# Reading substitutions in a minibinder for dimethyladenosine transferase

The binder covers a patch of dimethyladenosine transferase from Actinomycetota where strands, loops and helices meet. Leucines, prolines and aromatic rings offer nonpolar surface there, with charged and polar groups nearby.

Target sequence: MTDTLTASASAVVDAPADEVFAYICRPTAHPAISGDGSVRGIVTGPEQLSGKGDRFGTRMKMYGLPYRITNTVVEFEPGKRIAWSHPGKHRWRWEVEALPDGRSTVTETFDMSPSPLKPALRLLGYPGAHQSNVERSVANVARHFAD

Starting design, a 70-residue minibinder: MSEELREFLEKAKKIAKEYGFPEPEEDNEVKLVKENEDILVLAYVDKDGDTTFYAYDKKTKKVVPIFFGR

Folding the sequences together gives this model.
Amino acid sequence: MTDTLTASASAVVDAPADEVFAYICRPTAHPAISGDGSVRGIVTGPEQLSGKGDRFGTRMKMYGLPYRITNTVVEFEPGKRIAWSHPGKHRWRWEVEALPDGRSTVTETFDMSPSPLKPALRLLGYPGAHQSNVERSVANVARHFAD
Amino acid sequence: MSEELREFLEKAKKIAKEYGFPEPEEDNEVKLVKENEDILVLAYVDKDGDTTFYAYDKKTKKVVPIFFGR
């Protein structure tokens, strides 16, 4: 892997794929999924994300400062894939795949390839800082479903 | 107010109008988040306590907004 513009991680989840996907598509679950504590709540949006063009607003804390952003769903394959983006063109993608034994694999990918100012993002530790974040996020999804 | 900071504020105001952000007003409301020899990362915290982040390229004098998502 020679491309430093993405971060990705996977986990096995003890739940059926449709249940895992539905959890990820619930914006109010995102603070619990986000392991770095940056997502603090949901300001706007549907109870369940269901298609491209859906929007949800999050309240975040970044560098100790209160911050808000609106995300727009840009990829949606029911039960399998959802991705959202914001005006900075970063993309957060979740993919869920059913395993033969009834469990699931979940993968999160952060992609900053379209970003217009990569040197500033690299000063902020991108994408390396997000590698830890995606690893924690998939682990948090797995933990949510563990007995 | 330094000339560099005045240039930043003028450019950040244009960006704020374009994106619907609160417009930066004074340099005393701008916080330095990070810096290296080429780039400043600056934050404007408005009167309501909401933050907008900007990158300033010291060579080109270009200002762009920084967006975080999750």

All structures and binding outcomes here are predictions, with no experimental measurement behind them. Substitutions are always in the binder, and each trial is compared with the working design, the best one so far.

## Trial 1

K34L, F53L and F68Y together reduce predicted binding sharply. Originally, binder Lys34 in strand 1 meets target Leu124, Phe53 in strand 3 meets target Leu65 and Tyr67, and loop residue Phe68 nestles among target Met62, Tyr63, Tyr67, Leu124 and Tyr126. The variant cannot be placed reliably, and no single substitution can be blamed.

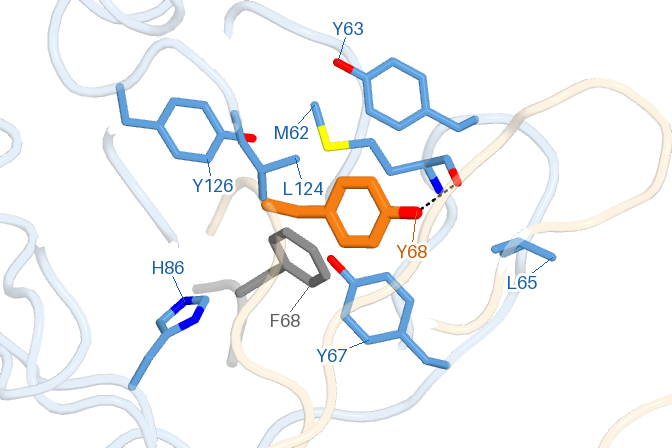
F68Y near target Met62, Tyr63 and Tyr67, with the old side chain gray, the new one orange and target residues blue. Each close-up shows one of several predicted models, with close polar atoms joined by dashes; the text follows the consensus of the predictions, so the two can differ.

## Trial 2

R70L is predicted to be harmful. The binder's terminal Arg70 lies against target Val39 and Trp92, forms a salt bridge with Glu108 and hydrogen-bonds to Ser137. Leucine's side chain can make neither polar interaction, which may explain why the modelled complex becomes uncertain.

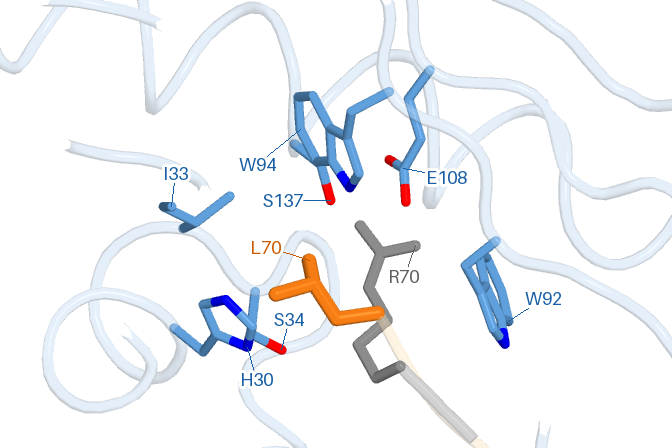
R70L with target Trp92, Glu108 and Ser137.

## Trial 3

With Y19F, A43Q, F68Y and G69N, computed binding goes down steeply. Binder Tyr19 in helix 1 has no stable contact to lose, and Ala43 in strand 2 only grazes target Leu65. Binder Phe68 and Gly69, however, make backbone hydrogen bonds to target Tyr67 and Trp92. Altering this loop may be costly, but no dependable arrangement emerges to show it.

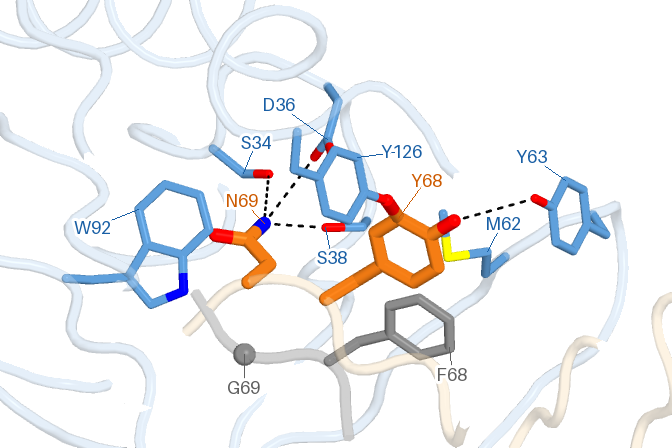
F68Y and G69N near target Met62, Tyr63 and Trp92.

## Trial 4

I39W, T51M, F67L and G69D make predicted affinity fall a long way. In the working design, binder Ile39 in strand 2 touches target Ala120 and Leu123, Thr51 in strand 3 hydrogen-bonds to the backbone of target Pro66, and loop residue Phe67 covers target His86, Pro87 and Gly88. These positions and binder Gly69 all change at once, and the variant's placement is unresolved, so the cause stays open.

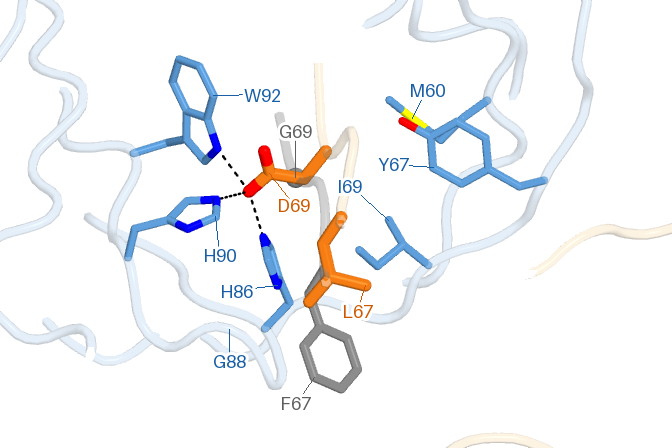
G69D and F67L near target His86, Gly88 and Trp92.

## Trial 5

After A43V alone, predicted binding is greatly reduced. Binder Ala43 only brushes target Leu65, and the valine variant yields no trustworthy complex. A branched side chain might crowd this spot, though such a faint contact does not explain so large a loss.

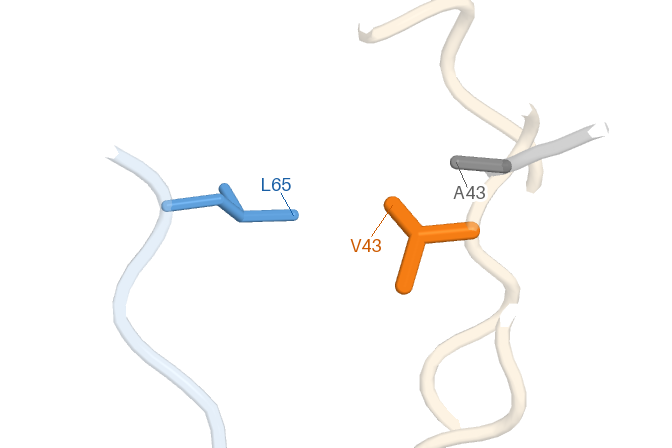
A43V beside target Leu65.

## Trial 6

The combination F53L, F68V and R70Y is predicted to be very harmful. It removes the binder rings that meet target Leu65, Tyr63 and Tyr67, along with the charge that pairs with target Glu108. Any of these losses could matter, and the model finds no convincing way to seat the variant.

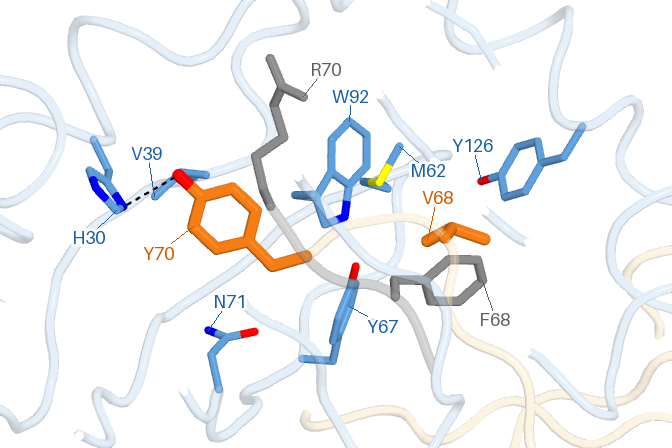
R70Y and F68V near target Met62, Tyr67 and Trp92.

## Trial 7

D50W raises predicted affinity substantially. Binder Asp50, in strand 3, forms a salt bridge with target Arg68. Tryptophan gives that up and spreads across target Arg59, Pro66, Tyr67 and Arg68, while binder Phe68 loses touch with target Tyr126. A broad indole ring can lie against proline, tyrosine and the flat faces of arginines, which probably outweighs an exposed charge pair. D50W enters the working design.

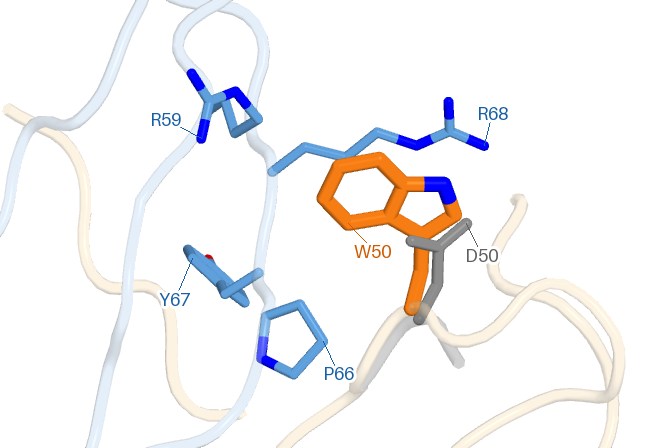
D50W with target Arg59, Pro66, Tyr67 and Arg68.

## Trial 8

Y44F, W50Y, T60E and F67Y send computed binding down markedly. Binder positions 44, in strand 2, and 60, in a loop, make no lasting contact before or after. Binder Tyr50 hydrogen-bonds to target Arg68 and still meets Tyr67, but misses Arg59 and Pro66. At binder position 67, tyrosine keeps target Ile69 while losing His86, Pro87, Gly88 and Leu117. Despite some gains elsewhere, these two shrunken footprints plausibly share the blame.

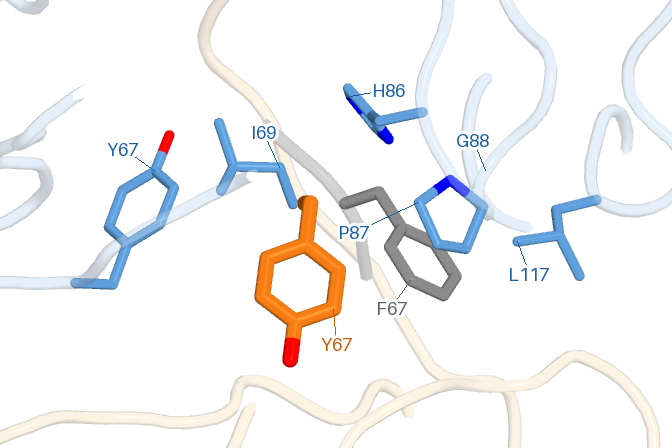
F67Y with target Ile69, His86, Pro87, Gly88 and Leu117.

## Trial 9

R70H leaves predicted binding essentially unchanged. Binder Arg70's salt bridge to target Glu108 and hydrogen bonds to Asn133 and Ser137 disappear. Histidine instead hydrogen-bonds to target His30 and rests against Val39, Phe56 and Thr58. The new contacts seem to offset the old, suggesting that the salt bridge is replaceable. The working design keeps arginine.

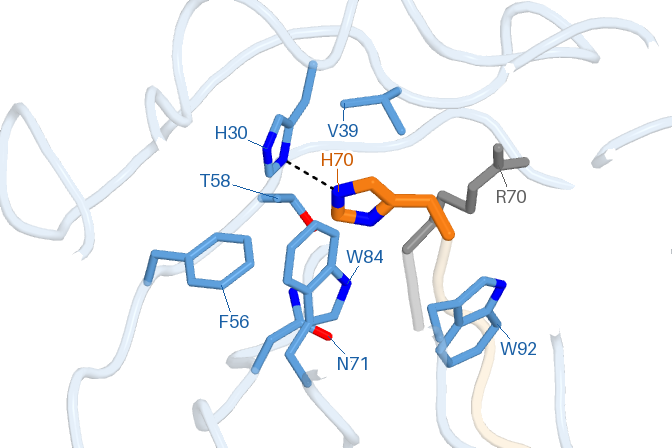
R70H with target His30, Val39, Phe56 and Thr58.

## Trial 10

Y19W is predicted to be harmless, with no clear gain. Binder Tyr19 in helix 1 now touches target Pro87, and tryptophan does the same. The larger ring finds no additional partner, which fits the level result, and it is not adopted here.

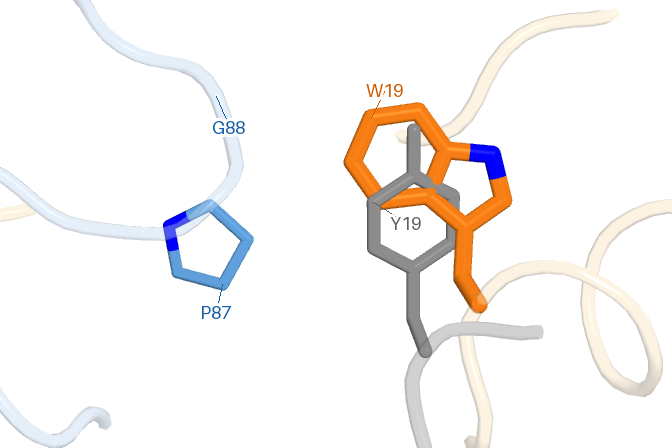
Y19W beside target Pro87 and Gly88.

## Trial 11

Under K34L, predicted affinity falls sharply. Binder Lys34 leans against target Tyr63, whereas the leucine variant has no well-defined position on the target. Lysine's long, flexible chain may fit beside the ring in a way that a shorter, branched one cannot. Added hydrophobicity is evidently not enough.

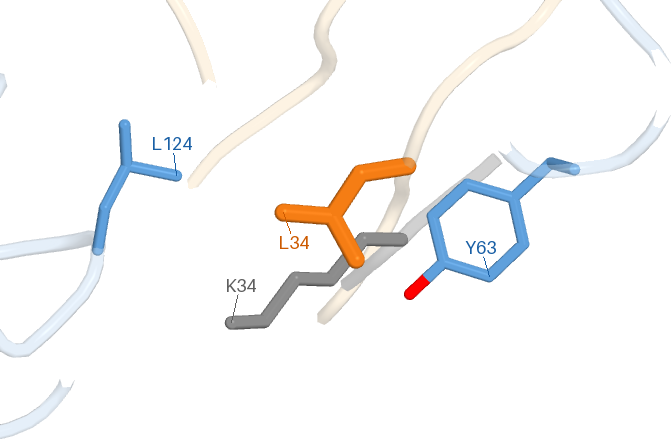
K34L near target Tyr63 and Leu124.

## Trial 12

F68Y, this time alone, reduces predicted binding. Binder Phe68 sits against target Met62, Tyr63 and Tyr67. The new tyrosine keeps Met62 and the backbone hydrogen bond to Tyr67, and reaches target Tyr126, but no longer packs with Tyr63 or Tyr67. Its hydroxyl probably shifts the ring within this largely nonpolar site.

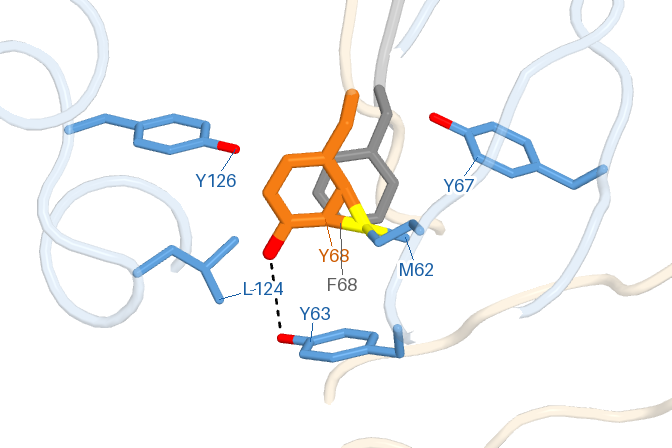
F68Y among target Met62, Tyr63, Tyr67 and Tyr126.

## Trial 13

For K34I, F67L, F68I and R70L, computed binding goes down by a wide margin. Branched aliphatic groups replace the binder's lysine beside target Tyr63, both loop phenylalanines and the arginine paired with target Glu108. No credible complex results. Lost ring contacts and polar bonds are likely contributors, though their shares are unknown.

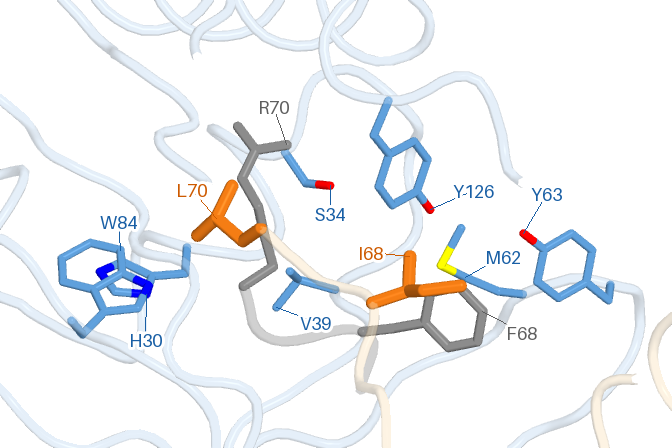
R70L and F68I near target Val39, Met62 and Tyr63.

## Trial 14

With Y19W, E25S, A55L and R70H, predicted binding is improved. In strand 3, binder Ala55 only skims target Ala120, while leucine engages Ala120, Leu123 and Leu124, a good match for that nonpolar helix face. Binder His70 now meets target Ser34 and Trp92 and hydrogen-bonds to Glu108 and Ser137. Binder Trp19 only grazes target Pro87, and loop position 25 stays out of contact.

Y19W and R70H were each neutral alone, so A55L is a plausible source of the gain, but it is never tested separately. All four pass into the working design.

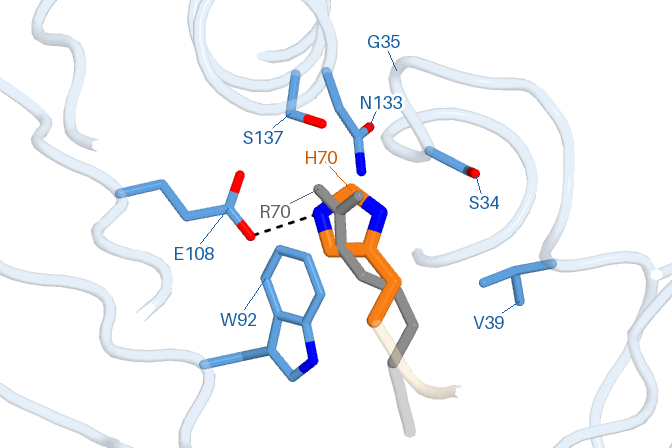
R70H with target Ser34, Trp92, Glu108 and Ser137.

## Trial 15

Y54F lowers predicted affinity. Neither ring at this strand 3 position of the binder makes persistent contact with the target, so the interface offers no explanation. The lost hydroxyl may matter to the binder's own structure.

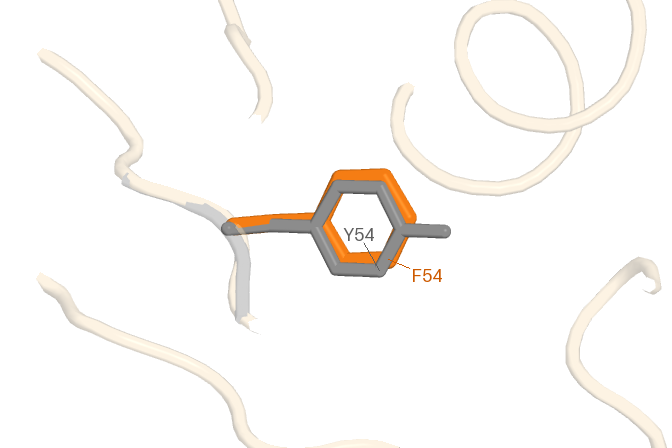
Y54F, with no target residue close enough to be drawn.

## Trial 16

Computed binding goes up with F21H, N28D and K34M. Binder Met34 keeps the lysine's contact with target Tyr63 and adds Leu124. Like lysine, methionine is long and unbranched, which may be why it fits where leucine fared badly.

In the binder's loops, His21 gains a glancing contact with target Pro87, and position 28 remains away from the interface. Binder Trp19 now reaches target Gly88, Pro116 and Leu117, although contacts with target Met62 and His86 are lost elsewhere. Credit belongs to the group, and all three substitutions are kept.

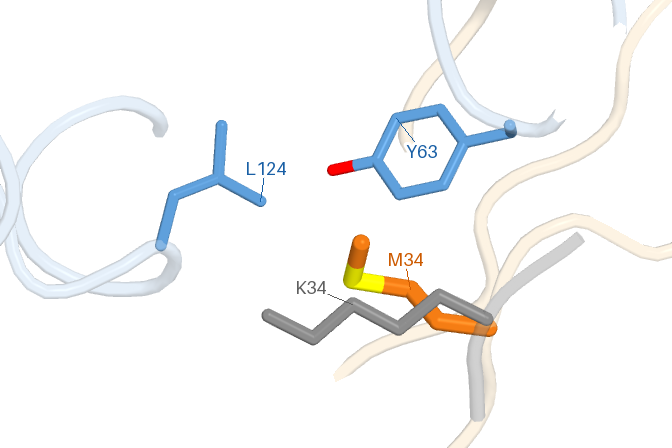
K34M with target Tyr63 and Leu124.

## Trial 17

H21F, W50D and H70R together are predicted to be strongly harmful. Binder Phe21 sits more firmly on target Pro87 than histidine does. Binder Arg70 regains its salt bridge with target Glu108 but loses histidine's contacts with Ser34 and Gly35. Binder Asp50 pairs with target Arg68 again, abandoning Arg59, Pro66 and Tyr67. Given the large effect of D50W alone, its reversal is probably the main cost.

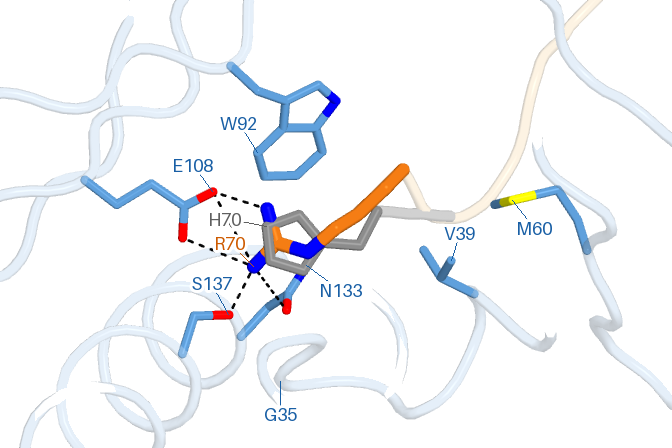
H70R with target Val39, Trp92, Glu108 and Asn133.

## What the target wants from a binder

The best design comes from trial 16 and carries Y19W, F21H, E25S, N28D, K34M, D50W, A55L and R70H. Its predicted binding is far better than at the start, and its interface is modelled with confidence.

Final sequence: MSEELREFLEKAKKIAKEWGHPEPSEDDEVKLVMENEDILVLAYVDKDGWTTFYLYDKKTKKVVPIFFGH

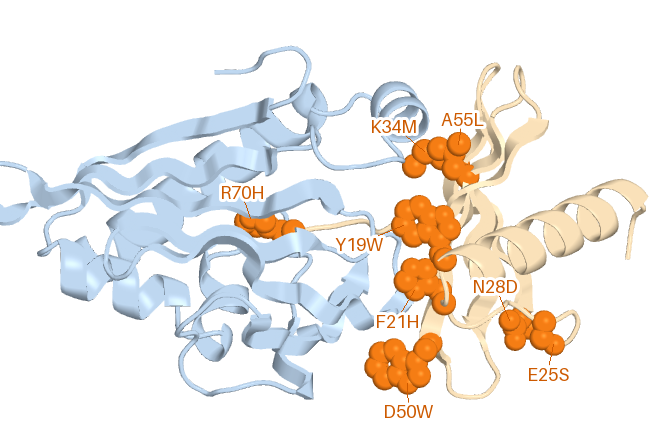
The final complex, with the target pale blue, the binder pale orange and side chains that differ from the start as orange spheres.

The predictions most clearly favor tryptophan at binder position 50, covering target Arg59, Pro66, Tyr67 and Arg68. Nearby, they retain binder Thr51 for its hydrogen bonds to target Pro66, and Phe53 against target Leu65 and Tyr67. In the binder's terminal loop they favor phenylalanines at 67 and 68, glycine at 69, and histidine or arginine at 70, able to hydrogen-bond around target Glu108.

With support only from combined trials, they also favor binder Leu55 against target Ala120 and Leu124, a long, unbranched Met34 beside target Tyr63, and Trp19 near target Pro116 and Leu117.

The predictions disfavor leucine at binder positions 34 and 70, valine at 43, tyrosine at 68, and removing the hydroxyl of Tyr54. Overall, they reward broad, well-fitted nonpolar contact while leaving the end of the binder's chain polar.